# Mutations in a nanobody directed at an IrrE N-terminal-like protein

The target was an IrrE N-terminal-like domain-containing protein from Weeksellaceae.

Target sequence, possibly a single domain: MKVNTIKIPIYHGELTMILCENWKEVNEKYSMEISDSSDGVVFTPEKEDGYSEYVVAFNRPPKGFVIAHECVHLVNHIFSDRGIRPDIFNDEPQAYLTGFFFQEIEKFLAN

Starting nanobody, numbered sequentially: DVQLQASGGGSVQAGGSLRLSCVASQNLSDFGSVGWYRQVPGSQRERVALIEHGAKMYAGSVEGRFTISRDNAKNSIYLQMNNLKPEDSAVYYCRAKSFDEYWGQGTQVTVSS

Predicted starting complex, target first:
Amino acid sequence: MKVNTIKIPIYHGELTMILCENWKEVNEKYSMEISDSSDGVVFTPEKEDGYSEYVVAFNRPPKGFVIAHECVHLVNHIFSDRGIRPDIFNDEPQAYLTGFFFQEIEKFLAN
Amino acid sequence: DVQLQASGGGSVQAGGSLRLSCVASQNLSDFGSVGWYRQVPGSQRERVALIEHGAKMYAGSVEGRFTISRDNAKNSIYLQMNNLKPEDSAVYYCRAKSFDEYWGQGTQVTVSS
């Protein structure tokens, strides 16, 4: 299982990126039951210290459309945790954060 | 407004089983996150089990003993609780979340040794 954790800019918290061979390792580590049909997943582990952690995981090297799909979930989790309502007429925050996560996931997968 | 009605609590001996149910007043597919929380007097409400984007997540203390499920046709969320322990005694609350979050009224689970 390949794992890397980075700090999330501006909004704080951490992103943990995971590439595994099958969901067994992720399910055991995080007490999860992820569908075998899922190509990627985003979730928030239970936290005791109030510091937010977000996990994105793939069970095989993802194509770009899978990465983009999960980036939308990541941004939505971050905004939801902070009470931020999406605004389609002022969407630069969503656009920036989506692009940032996409780039970081690509870097992670390339190493 | 969304109404959640929790039921299925009760008293059982350690090692027993209970099945909690939570019925929503509107379509469960409208919520990205549904699940069960529990609270013991004097403690914070803790997450027990959650379904989010098709994946299920459990508290470590209940993994292998509890199973969360949903039935969209019945607008219901279930928690099957097996091999119950006295430390599982709590008020169990169901929760449904989209942008806003909604809570059931709670159902008491009491496990005697």

All structures and binding effects described here were predicted by computation, and none was measured.

## Arginine at 55, phenylalanine at 58, tyrosine at 99

The first variant of the starting nanobody had arginine in place of Ala55 and phenylalanine in place of Tyr58, both in CDR2, and tyrosine in place of Phe99 in CDR3. Ala55 had touched target Ile34, Tyr58 had formed a backbone hydrogen bond with target Ser31, and Phe99 had rested against target Ile84 and Arg85.

On this prediction, the mutations would make binding much weaker. No reliable complex emerged, and no single mutation could be blamed. The starting nanobody remained the template, the best design so far.

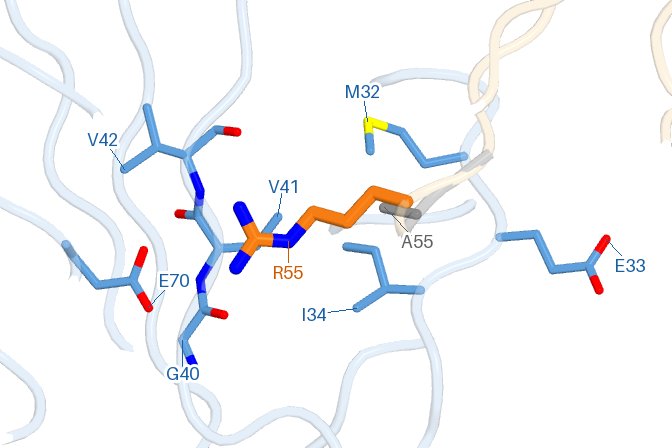
Arginine in place of Ala55, overlaid on the template's pose near target Glu33, Ile34 and Glu70, with the old side chain gray, the new one orange and target residues blue. The close-ups each come from a single predicted structure, whose polar contacts are dashed; the discussion ignores those that don't recur across predictions.

## Histidine at 52, phenylalanine at 58, serine at 100

This variant combined histidine in place of Glu52, phenylalanine in place of Tyr58 and serine in place of Asp100. Glu52, in CDR2, had grazed target Phe43 and His77, Tyr58 had bonded to target Ser31, and Asp100, in CDR3, had just reached target Arg85.

The takeaway was that predicted binding deteriorated sharply. The binder's placement was too uncertain to reveal why, and the mutations were dropped.

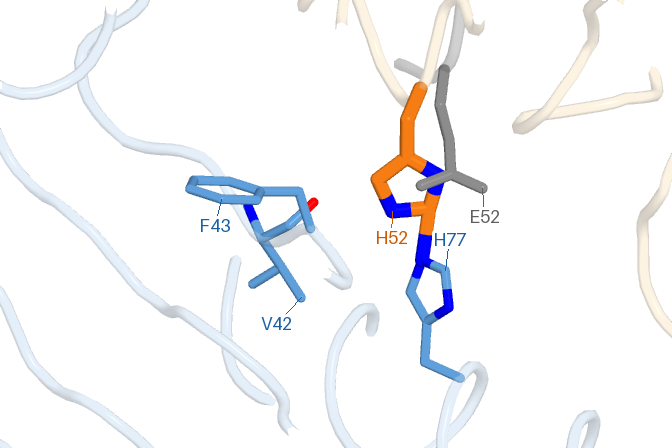
Histidine in place of Glu52, with target Val42, Phe43 and His77.

## Tyrosine at 56

Tyrosine was put in place of Lys56, a CDR2 residue that lay against target Glu33 and hydrogen-bonded to it backbone to backbone.

With this mutation, binding was predicted to be far poorer, and the template stood. No dependable pose was found, but losing a flexible, positive side chain beside a glutamate was a plausible cause.

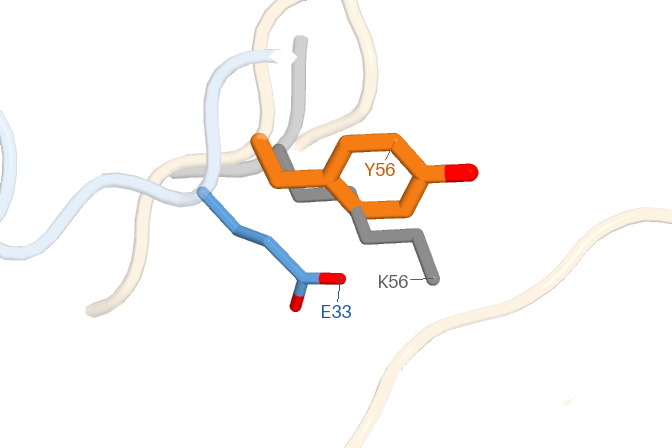
Tyrosine in place of Lys56, overlaid on the template's pose beside target Glu33.

## Aspartate at 98

Aspartate went in place of Ser98, a CDR3 residue without lasting target contact.

With aspartate present, the binder's hold was expected to stay about the same. Asp98 also made no persistent contact, which probably explained the indifference, although binder Lys97 gained a hydrogen bond to target Ser80 and Asp100 a salt bridge with target Arg85. The template was unchanged.

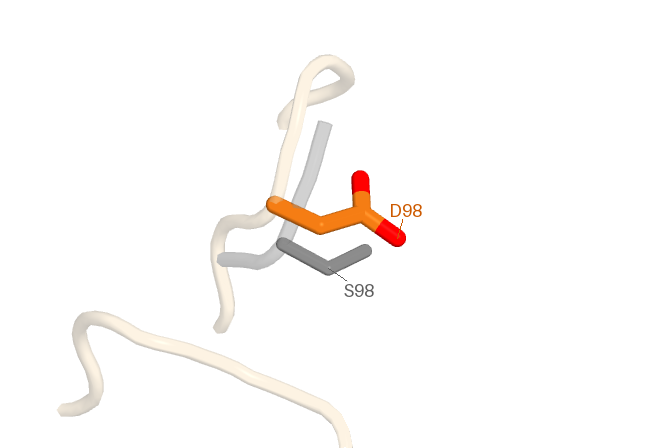
Aspartate in place of Ser98, with no target residue near enough to draw.

## Arginine at 54, leucine at 58, glutamate at 100

This variant carried arginine in place of Gly54, leucine in place of Tyr58 and glutamate in place of Asp100. Gly54, in CDR2, had brushed target Glu33, Tyr58 had bonded to target Ser31, and Asp100 had skimmed target Arg85.

The complex was predicted to form far less readily, and the variant was discarded. Arginine might have crowded a spot suited to glycine, but with several mutations and no trustworthy pose, this was conjecture.

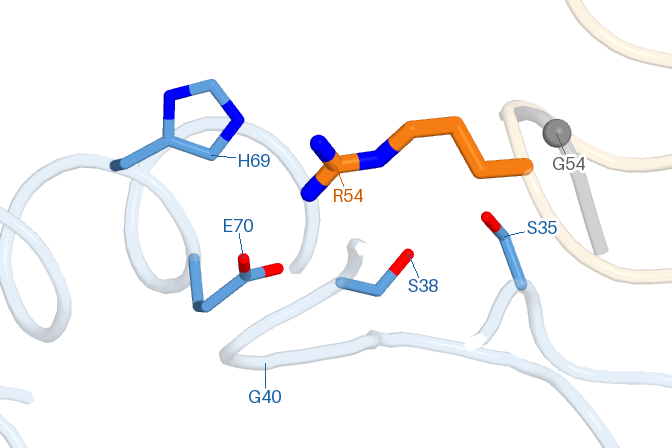
Arginine in place of Gly54, with target Ser35, Ser38, His69 and Glu70.

## Glutamine at 52, aspartate at 98, valine at 99

Glutamine in place of Glu52 was joined by aspartate in place of Ser98 and valine in place of Phe99. Glu52 had lightly touched target Phe43 and His77, Ser98 had lacked a regular partner, and Phe99 had met target Ile84 and Arg85.

On this prediction, the mutations would make binding stronger, and all three entered the new template. Gln52 hydrogen-bonded to the backbone and side chain of target Thr44 and leaned on His77. The Asp98 backbone bonded to target Ser80, and Val99 contacted target Gly83 and Arg85. Binder His53 also gained a hydrogen bond to target His77, and Met57 reached target Thr44. An amide can donate hydrogen bonds where a carboxylate cannot, which may have helped, though this variant could not apportion credit.

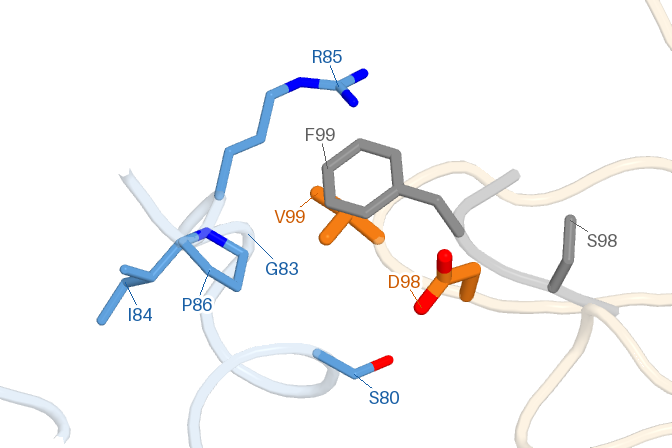
Valine in place of Phe99 and aspartate in place of Ser98, with target Ser80, Gly83, Ile84 and Arg85.

## Phenylalanine at 99

Phenylalanine returned in place of Val99, which had contacted target Gly83 and Arg85.

Here, computed binding held steady. The ring touched target Phe79, Ser80, Ile84, Arg85 and Pro86, yet the wider contact brought no clear benefit. Either hydrophobic residue apparently sufficed, so valine was unlikely to explain the preceding gain. It nevertheless stayed in the template.

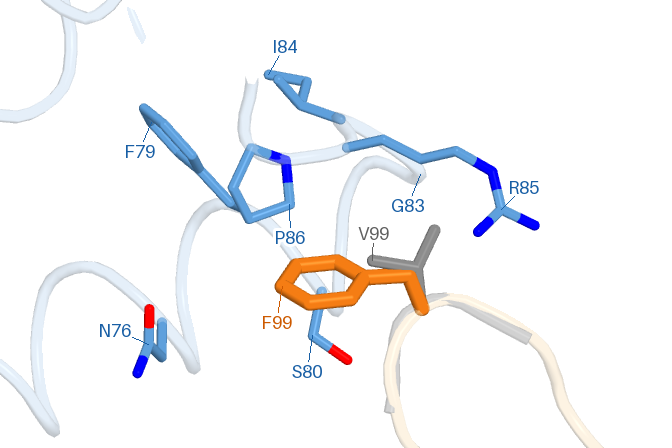
Phenylalanine in place of Val99, with target Phe79, Ser80, Ile84, Arg85 and Pro86.

## Tryptophan at 57

Tryptophan was put in place of Met57, a CDR2 residue nestled against target Met32, Phe43 and Thr44.

With this mutation, binding was predicted to be much poorer, and methionine was kept. No credible pose resulted; the rigid indole was probably too bulky for the space.

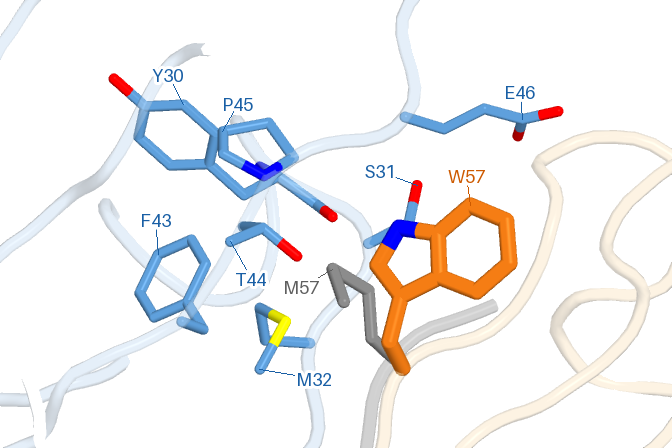
Tryptophan in place of Met57, with target Met32, Phe43 and Thr44.

## Aspartate at 29, glutamate at 52, aspartate at 53

This variant had aspartate in place of Ser29, glutamate in place of Gln52 and aspartate in place of His53. Ser29, in CDR1, had made no sustained contact. Gln52 had bonded to target Thr44 and touched His77, while His53 had lain against target His73 and His77 and bonded to the latter.

With these acids present, the binder's hold was expected to loosen, so the template stood. Asp29 found no partner, and Glu52 kept the glutamine's contacts. Asp53 still touched target His73 and bonded to His77 but no longer nestled against that ring, while binder Lys97 came against target Ser80. Added negative charge may have been unwelcome on this acid-rich target.

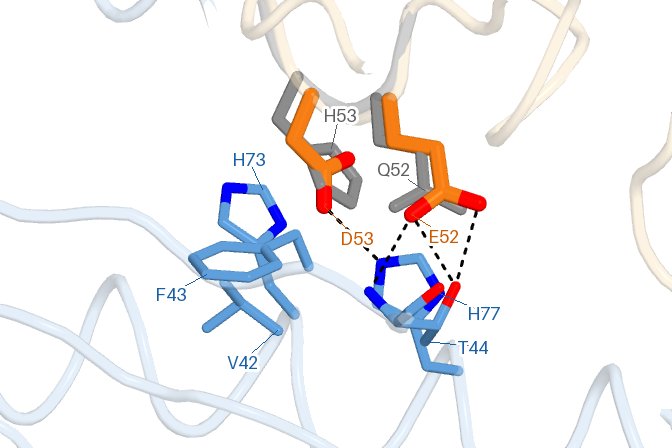
Glutamate in place of Gln52 and aspartate in place of His53, with target Thr44, His73 and His77.

## Asparagine at 58

Asparagine went in place of Tyr58, which in this template hydrogen-bonded to target Glu33 as well as the Ser31 backbone.

The complex was predicted to form much less readily, and the mutation was rejected. The binder shifted: the Asn58 backbone paired with target Glu33, and binder Gly60 took over Ser31. Despite other new bonds, Gln52 lost its bonds to target Thr44, and Lys56 its backbone bond to Glu33. The aromatic ring may have helped keep CDR2 in register.

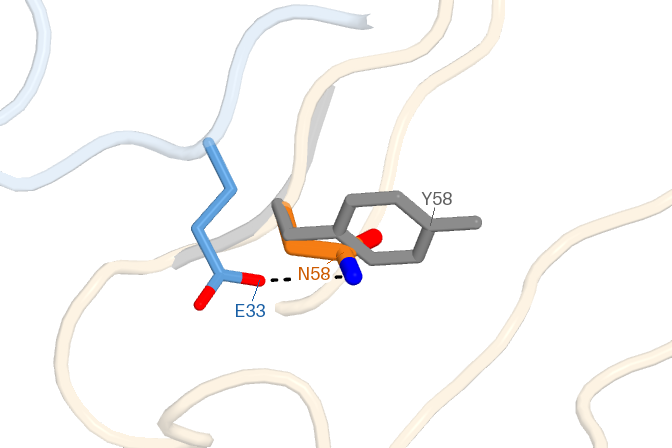
Asparagine in place of Tyr58 beside target Glu33, with the old binder overlaid on the new pose.

## Phenylalanine at 58

Phenylalanine in place of Tyr58 removed just the hydroxyl from the residue bonded to target Ser31 and Glu33.

On this prediction, binding would be about the same. Phe58 kept the backbone bond to target Ser31 and rested against it, although its bond to Glu33 vanished, as did a salt bridge from binder Lys56 to Glu33. The ring thus seemed to matter more than the hydroxyl, and the first two variants had probably suffered from their other mutations. The template retained tyrosine.

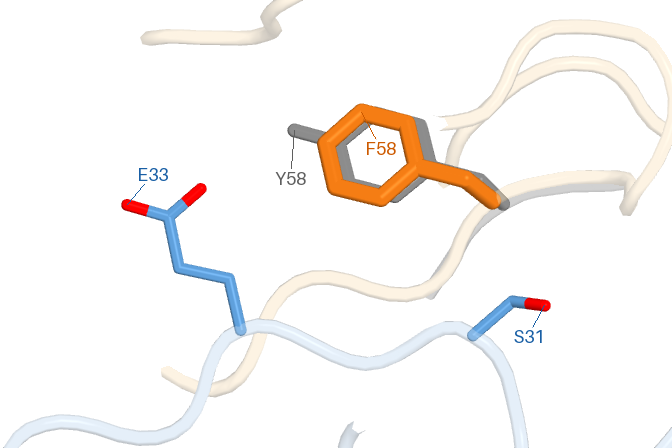
Phenylalanine in place of Tyr58, with target Ser31 and Glu33.

## Glycine at 99

Glycine was put in place of Val99, whose side chain met target Gly83 and Arg85.

The takeaway was a steep decline in predicted binding, and valine stayed. The Gly99 backbone bonded to target Ser80, and binder Lys97 formed a salt bridge with target Asp81, but Lys97 and Asp98 lost their bonds to Ser80. Removing the side chain probably cost hydrophobic contact and made CDR3 more flexible.

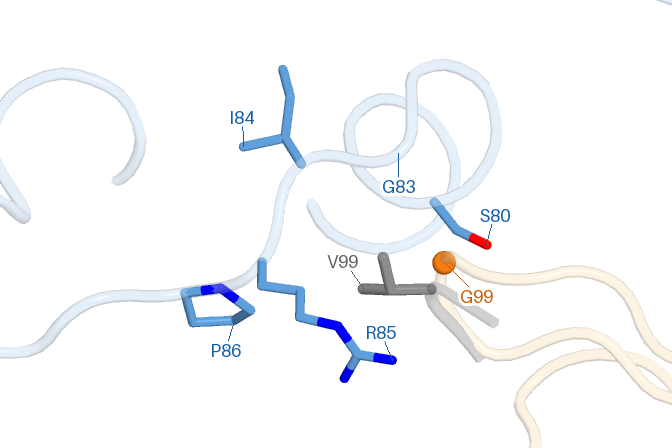
Glycine in place of Val99, with target Ser80, Gly83, Ile84 and Arg85.

## Glutamate at 52

Glutamate alone was put in place of Gln52, which bonded to target Thr44 and touched His77.

With this reversion, binding was predicted to be poorer, so glutamine remained. Glu52 only grazed target Phe43, Thr44 and His77, and binder Lys97 lost its bond to the target's Ser80 backbone. This supported glutamine as a source of the earlier gain. Since glutamate had kept the Thr44 bonds in the variant with three added acids, the cost of enclosing a charge may have mattered alongside hydrogen bonding.

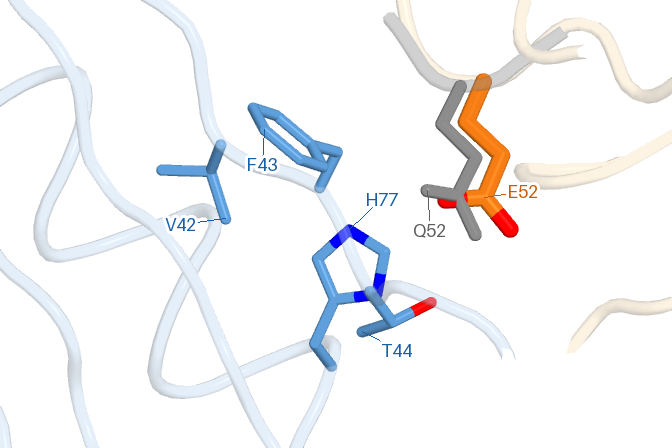
Glutamate in place of Gln52, with target Phe43, Thr44 and His77.

## Tyrosine at 98

Tyrosine went in place of Asp98, whose backbone bonded to target Ser80.

With tyrosine present, the binder's hold was expected to change little, and aspartate was retained. Tyr98 preserved the bond and added contact with target Pro86. The position probably tolerated different side chains because it bonded through its main chain.

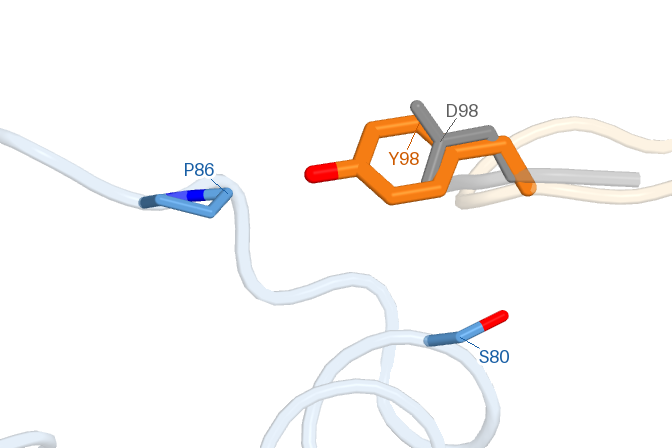
Tyrosine in place of Asp98, with target Ser80 and Pro86.

## Leucine at 57

Leucine was put in place of Met57, which touched target Met32, Phe43 and Thr44.

The complex was predicted to form more readily, and this variant became the template. Leu57 kept close contact only with target Met32, and binder Tyr58 lost its bond to target Glu33, so the contacts did not explain the gain. A compact, less flexible hydrophobic side chain may have fitted better, consistent with the result for tryptophan.

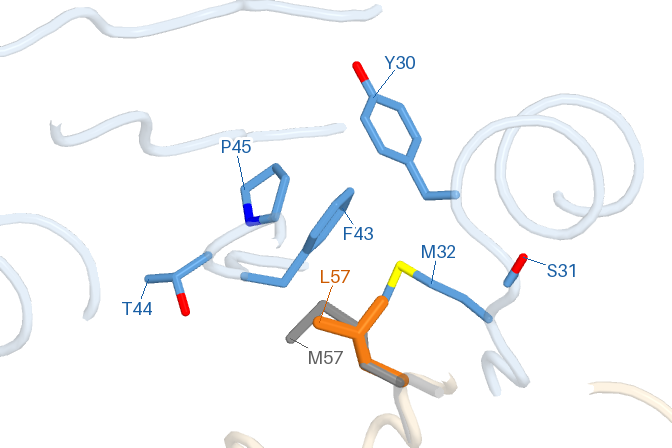
Leucine in place of Met57, with target Met32, Phe43 and Thr44.

## Leucine at 32

Leucine went in place of the binder's Gly32, a CDR1 residue that just brushed target His77.

On this prediction, the mutation would make binding stronger, and it was carried forward. Leu32 settled against Asn76 and His77 on a target helix, probably covering surface that glycine had left open.

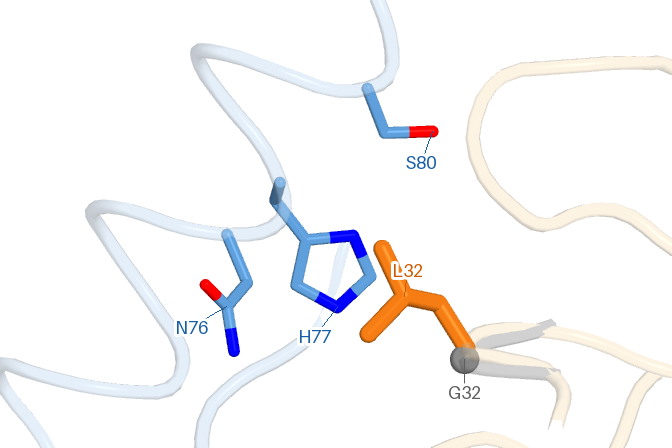
Leucine in place of Gly32, with target Asn76, His77 and Ser80.

## The resulting design

The best design carried Leu32, Gln52, Leu57, Asp98 and Val99. It was predicted to bind far better than the starting nanobody, with a confidently modelled interface.

Its sequence was: DVQLQASGGGSVQAGGSLRLSCVASQNLSDFLSVGWYRQVPGSQRERVALIQHGAKLYAGSVEGRFTISRDNAKNSIYLQMNNLKPEDSAVYYCRAKDVDEYWGQGTQVTVSS

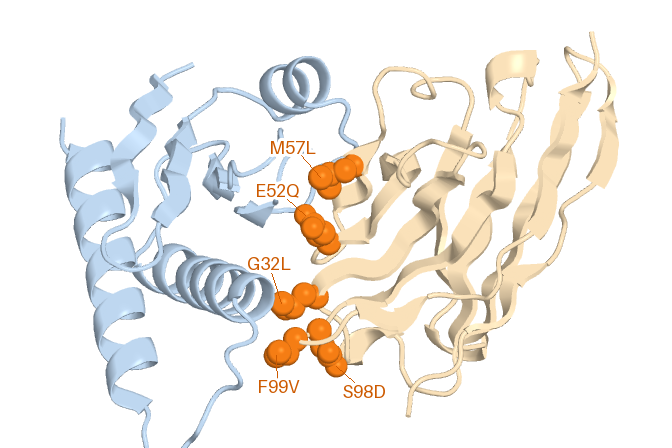
The final complex, with the target pale blue, the binder pale orange and side chains differing from the start as orange spheres.

## What the predictions favored

Along the target loop from Ser31 to Glu33, the predictions favored backbone pairing with CDR2, supported by lysine at binder position 56, a compact hydrophobic residue at 57 and an aromatic ring at 58. Target Thr44 and the nearby helix favored neutral glutamine at binder position 52 and leucine at 32, with His53 against target His73 and His77.

Around target Ser80 and Arg85, binder position 99 needed a hydrophobic side chain, either valine or phenylalanine, whereas 98 was permissive. Binder Lys97 bonded to target Ser80, and Asp100 paired with Arg85. Framework Arg47 engaged target Thr44 and Glu46, and framework Glu63 engaged Ser31. None of these four was mutated alone.

The predictions argued against glutamate at binder position 52, tyrosine at 56, tryptophan at 57, asparagine at 58 and glycine at 99.